User: What surface of the target does this binder cover? The target is RuvC, the crossover junction endodeoxyribonuclease, from the Bacteroidota/Chlorobiota group, and the minibinder has 73 residues.

Target: MRILGVDPGTLITGYGVIDHENGRLSLVDYGVIRMHASDTLPRRLEKIYTGLERVIESTAPDEFAIESAFYSKNVQSTLKLGHARGVAILAAVLRQIPTAEYAPREIKQAVTGNGGATKEQVEYMVMAMLKMDRNEHLMDATDALAAAICHSTRALRPQRGGRNWENFIAEHPEKVVVRKKK

Starting binder: DKEEEKEFKKNIKKNMKFLKKLLKKKEGNQALKLSPEEAAENWVDLMAFQEEDPDDFVIEIDEDGNFLLYLEQ

This is the structural model for those sequences.
Amino acid sequence: MRILGVDPGTLITGYGVIDHENGRLSLVDYGVIRMHASDTLPRRLEKIYTGLERVIESTAPDEFAIESAFYSKNVQSTLKLGHARGVAILAAVLRQIPTAEYAPREIKQAVTGNGGATKEQVEYMVMAMLKMDRNEHLMDATDALAAAICHSTRALRPQRGGRNWENFIAEHPEKVVVRKKK
Amino acid sequence: DKEEEKEFKKNIKKNMKFLKKLLKKKEGNQALKLSPEEAAENWVDLMAFQEEDPDDFVIEIDEDGNFLLYLEQ
């Protein structure tokens, strides 16, 4: 299954495409769609749409994931983000790609096991899961990749057998530690 | 595929019983310490443990970036 994740923004829109196969995650593509600061809102929305259309055509994702809308006390910021989100969703819908939305805490929980994780912790786990090195584009694409990973854990079919944890620990007894004070 | 899901859940519950017995030793103060790579490789299992028993299994990231799996007290 191939999943496109998107982190919409009117100056930088992040995207990430991953494959999930037999319980393994692998990176297919990631990057950003950059708009110019002098672009009008309609021009920025056009760039988001055409950029995502290009990503969809080149990677052929099966499903689409995006972070749920966040309400801000800043009405203008909320409206601009809503436009960007709507255009991103439309790019998937016009290609008959199922869409899913996830709350920030759901994404953090799915990627780190902790709904209160920091952005640094999310980035760290995304890099580990997808075997990535840090770079400039990763910083702007991390939230998009995290949404795709979250979707893969929520929509996954069961794998062929989980790990035998008894054997794992017998081979690695040092991994059982005493916790520090509470 | 429903057979695979049933087998996966059965295996998860078997591993959970083993891990609960292990982690309760030493006055319930034990944890399984996993590197980021090990946590990533086994992430489906770790999330399944929390889904099956959200009140008991806790995952924490320590100062060094390692994952600690332990039981809620």

Advisor: It covers a largely helical patch around target A110, M125 and M129, plus a stretch near the C terminus. There, the binder's first two helices surround target W165, and its first strand pairs with the target backbone from K175 to R179. All structures and effects on binding here are computed, not measured. Each trial makes replacements in the best binder so far, called the parent sequence.

User: Does F67→Q disrupt the binder's association with the target?

Advisor: No, association is predicted to improve. On the binder's third strand, F67 rests against target M125, whereas glutamine hydrogen bonds to the backbone of target T112. Binder I59 and I61 also gain backbone hydrogen bonds, suggesting that the polar side chain helps seat this sheet. Q67 is carried forward.

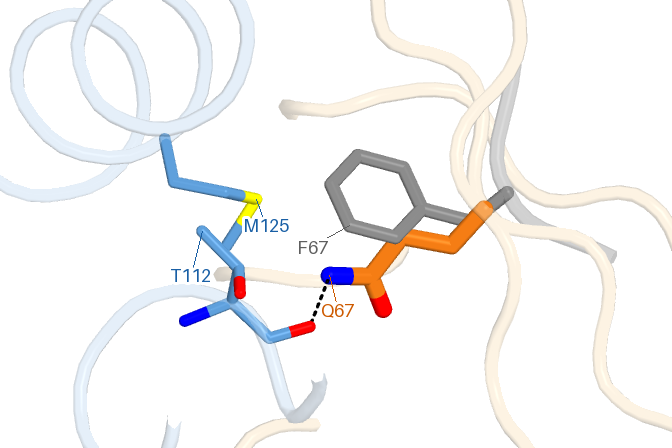
F67→Q beside target T112 and M125, with the old side chain gray, the new one orange and target residues blue. Only one of the repeated predictions is pictured each time, with dashes for its possible hydrogen bonds; the text goes by what most predictions agree on, which may be fewer bonds.

User: Would L22→Q with Q50→S bind any differently from the parent sequence?

Advisor: Yes, more weakly in the prediction, so both are dropped. In the first helix, glutamine largely loses leucine's hold on target I169. In the second, the shorter serine keeps the hydrogen bond to target G113 but loses the one to Q109. Either loss could matter.

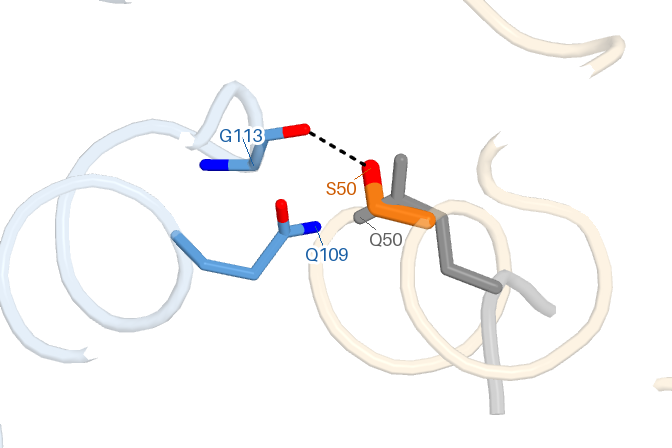
Q50→S with target Q109 and G113.

User: If the binder carried I59→Y, would binding get stronger?

Advisor: No, it is predicted to weaken greatly, so I59 stays. This second-strand residue lies against target G113 and makes a backbone hydrogen bond to N114. Tyrosine keeps the first contact but loses the bond, perhaps because its bulky ring displaces the strand.

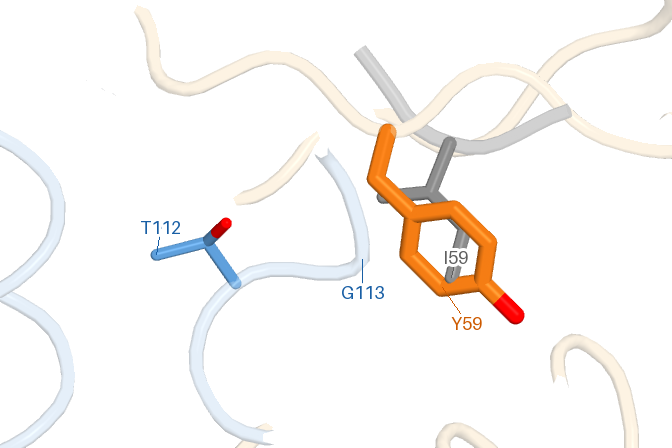
I59→Y with target T112 and G113.

User: Is it correct to say that E60→Q outperforms the parent sequence?

Advisor: No, its predicted binding is far poorer, and E60 stays. This second-strand glutamate only grazes target N114 and R179, and glutamine grazes N114 alone. Losing a negative charge near arginine may contribute, but such faint contacts do not explain so large a drop.

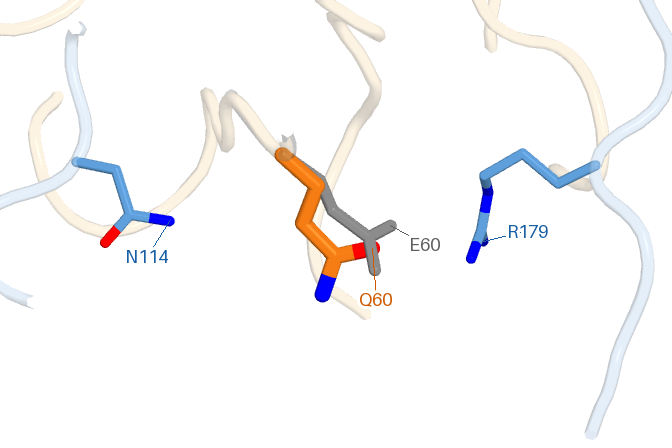
E60→Q with target N114 and R179.

User: How would binding shift if the binder took on A31→P?

Advisor: It is expected to weaken, so alanine remains. Proline retains a backbone hydrogen bond with target V177 and contact with R179, but neighbouring binder Q30 loses target V176. Proline's constrained ring and missing amide hydrogen may suit this paired strand poorly.

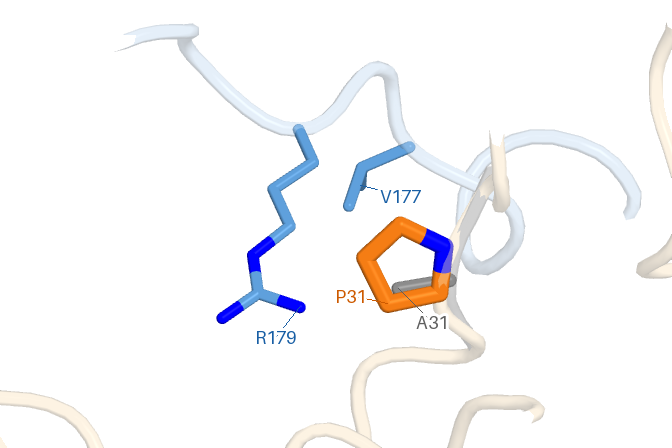
A31→P with target V177 and R179.

User: Do Q30→N and M47→R together disrupt association?

Advisor: No, they promote it in the prediction, and both join the parent sequence. Asparagine touches target V176 as glutamine does. In the second helix, methionine only skims target Q109, A110 and G113, while arginine settles against A110. That closer fit may help, though neither replacement is tested alone.

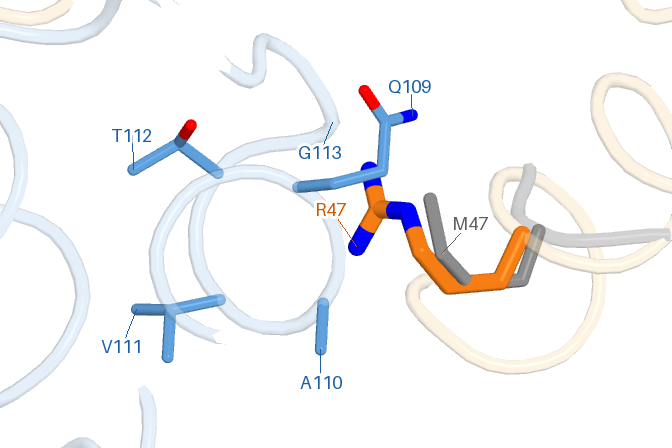
M47→R with target Q109, A110, V111, T112 and G113.

User: Would E4→A make the binder bind any differently?

Advisor: No, computed binding is essentially the same, and E4 stays. This first-helix glutamate has no steady partner in the parent sequence. Alanine touches target Q159, and binder E41 gains a salt bridge with target R163, without evident benefit.

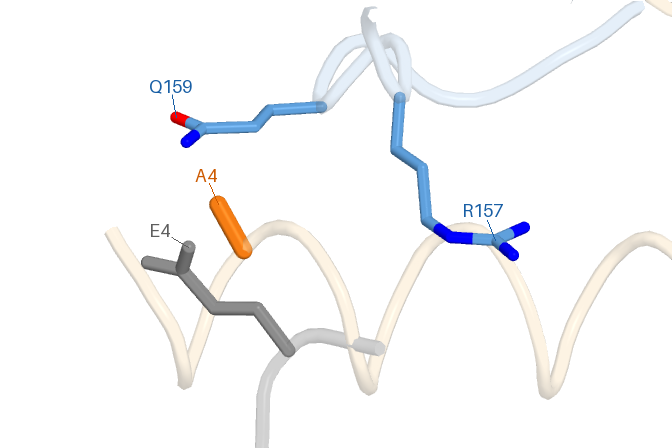
E4→A with target R157 and Q159.

User: With L22→Q and A40→V, would binding get stronger?

Advisor: No, it is predicted to weaken instead, and neither is kept. In the second helix, valine meets target A128 and M129 just as alanine does. Glutamine loosens leucine's contacts with target I169 and V176. Both trials containing L22→Q fare worse, suggesting that this patch prefers a hydrophobic partner, although neither isolates it.

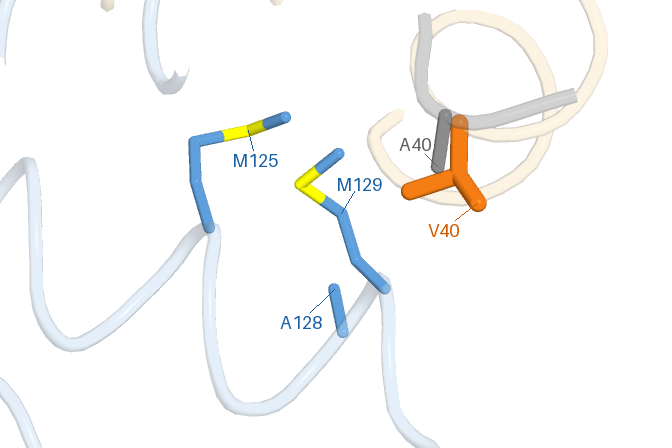
A40→V with target M125, A128 and M129.

User: Is it fair to say that E41→D with Y70→A outperforms the parent sequence?

Advisor: No, it is predicted to bind far worse, and both are discarded. In the parent sequence, binder E41 brushes target R163, and Y70 on the third strand lies against target R179. Removing that ring may be costly, but the variant cannot be placed reliably, so its contacts are unknown.

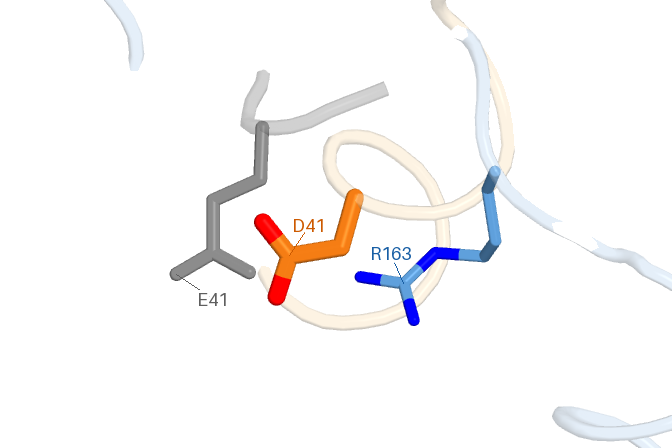
E41→D near target R163, with the variant laid onto the parent sequence's pose.

User: How would binding shift with E38→V?

Advisor: It is not expected to shift, so E38 remains. This second-helix glutamate forms a salt bridge with target K175. Valine touches target F168 instead, while binder L34 loses target W165 and F168. The new hydrophobic contact may offset those losses.

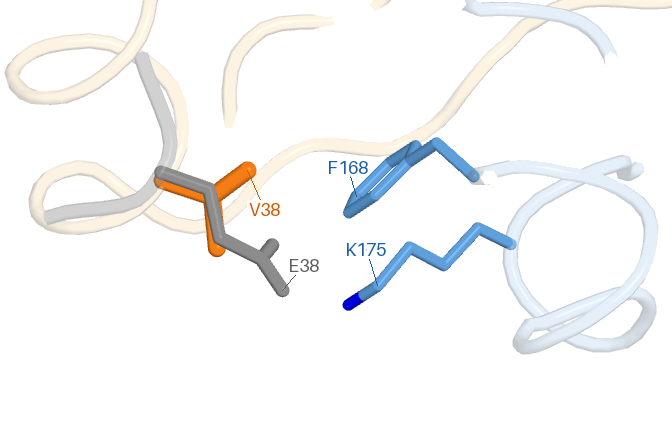
E38→V with target F168 and K175.

User: Do L19→F and R47→E disrupt association?

Advisor: Yes, severely in the prediction, so neither is adopted. Binder L19 only skims target I169, whereas phenylalanine reaches W165. Glutamate gives up arginine's contact with target A110 and scarcely reaches R105. The whole binder shifts, losing contacts with target M125 and A128. Added bulk, reversed charge or both could be responsible.

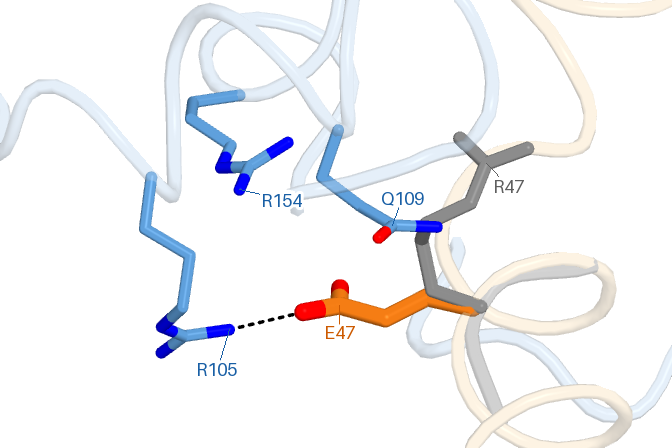
R47→E with target R105, Q109 and R154, the old binder laid onto the new pose.

User: Would E41→Y with I59→V bind any differently?

Advisor: Yes, modelled binding is weaker, and the parent sequence stands. Tyrosine leans on target R163 more than glutamate does, and valine preserves isoleucine's contacts with target G113 and N114. Binder L34 loses target W165, but other contacts appear, leaving no clear explanation.

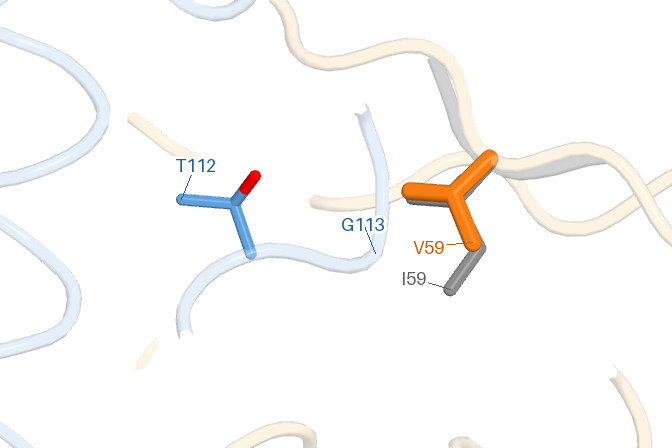
I59→V with target T112 and G113.

User: If the binder carried Q50→Y, would binding strengthen?

Advisor: No, it is predicted to weaken sharply, so Q50 stays. Glutamine hydrogen bonds to target Q109 and the backbone of G113. A rigid aromatic ring may not fit there, although the variant has no dependable placement from which to judge.

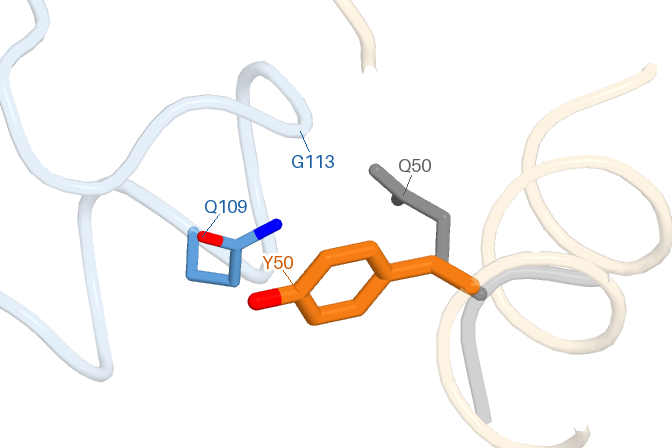
Q50→Y with target Q109 and G113.

User: Is it correct that D45→E outperforms the parent sequence?

Advisor: No, it underperforms in predicted binding and is dropped. From the second helix, aspartate touches target G162 and hydrogen bonds to W165 and the backbone of R163. Glutamate keeps only the R163 bond, and binder N15 loses its bond to the target W165 backbone. With charge unchanged, the extra length probably upsets this network.

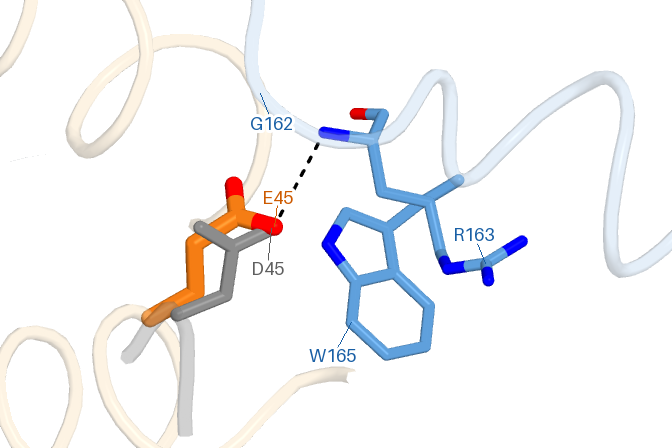
D45→E with target G162, R163 and W165.

User: How would binding shift with N29→K and D56→K?

Advisor: It is expected to strengthen, and both loop replacements are carried forward. Binder position 29 keeps its backbone pairing with target R179, while 56 has no steady target contact before or after. Elsewhere, binder R47 gains a hydrogen bond to the target V111 backbone, and binder P36 meets target Y124. Losses include a salt bridge from binder E60 to target R179. The benefit may be indirect and cannot be assigned to either lysine.

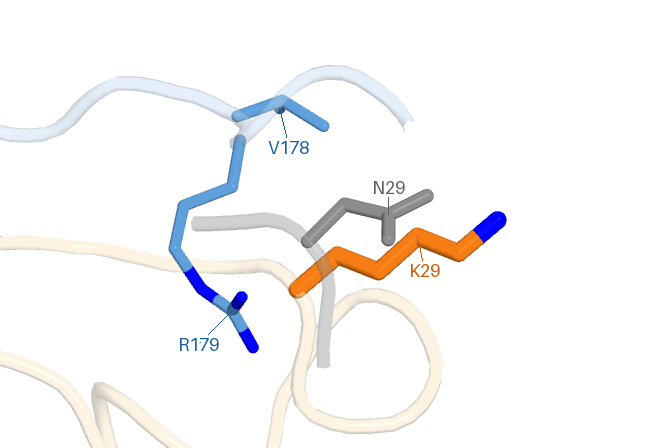
N29→K with target V178 and R179.

User: Do W43→L and Q50→S disrupt association?

Advisor: Yes, predicted association suffers greatly, and both are rejected. In the parent sequence, W43 on the second helix spans target G23, L25, M129, T153 and L156, and hydrogen bonds to the G23 backbone. Leucine retains only M129 and T153. Serine also loses glutamine's bond to target G113, and binder R47 ends up near the like-charged target R154. Losing the broad ring plausibly matters, but its share is not isolated.

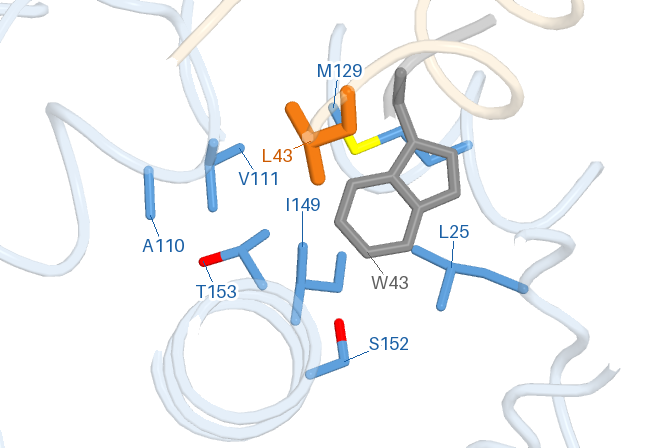
W43→L with target L25, A110, V111, M129, I149, S152 and T153.

User: Would V44→Q with D64→K bind any differently?

Advisor: No, essentially no differently in the prediction, so neither is kept. Binder position 44, in the second helix, trades target G23 and L156 for P158. Loop position 64 only grazes target Y124 with either charge. Binder W43 loses some contacts while Q50 gains a hydrogen bond to target Q109, so the changes may balance.

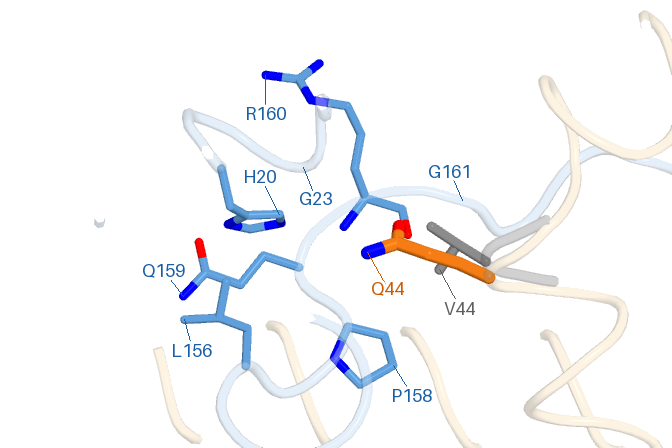
V44→Q with nearby target residues, including G23, L156 and P158.

User: If the binder carried K24→S, would binding get stronger?

Advisor: No, predicted binding stays about the same, and K24 remains. Neither side chain at this first-helix position makes steady contact with the target, which probably explains the indifference.

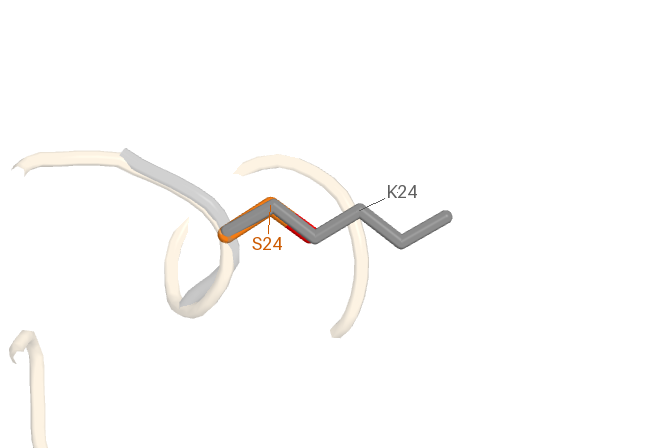
K24→S, with no target residue close enough to be drawn.

User: Which design is best overall?

Advisor: The one carrying N29→K, Q30→N, M47→R, D56→K and F67→Q. It is predicted to bind far better than the starting binder, and its interface is modelled with confidence.

Final binder: DKEEEKEFKKNIKKNMKFLKKLLKKKEGKNALKLSPEEAAENWVDLRAFQEEDPDKFVIEIDEDGNQLLYLEQ

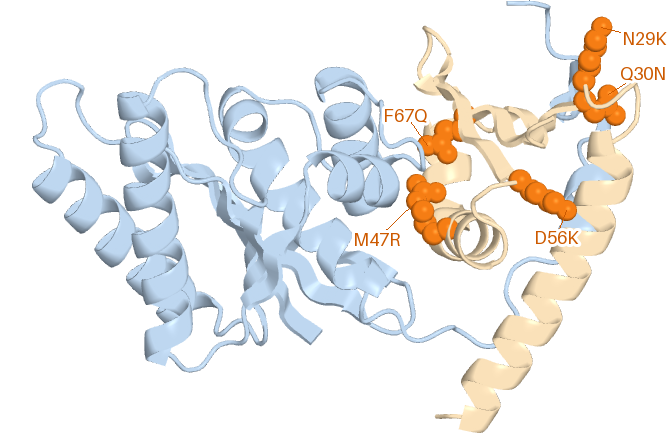
The final complex, with the target pale blue, the binder pale orange and side chains that differ from the start as orange spheres.

User: What does this target want from a binder?

Advisor: The predictions favor enclosing target W165 with hydrophobic binder residues L19, L32, L34, L46 and F49, backed by hydrogen bonds from N15 and a short aspartate at 45. Nearby, binder position 22 appears to need a hydrophobic side chain for target I169 and V176. Binder positions 29, 31 and 33 supply backbone pairing with target R179, V177 and K175, and binder Y70 lies against that arginine.

Along target Q109 to N114, the predictions favor side chains that hydrogen bond to the backbone: glutamine at binder positions 67 and 50 and, less certainly, arginine at 47. Beside them, they favor isoleucine at 59 and glutamate at 60. Binder W43 provides a broad aromatic surface for the patch around target M129.

They disfavor tyrosine at binder positions 50 or 59, proline at 31, glutamine at 60 and a longer acid at 45. Shrinking W43 or Y70 and reversing the charge at 47 also look risky, though each is seen only alongside another replacement. Binder positions 4, 24, 38, 44 and 64 tolerate the replacements tried, with no predicted gain in binding.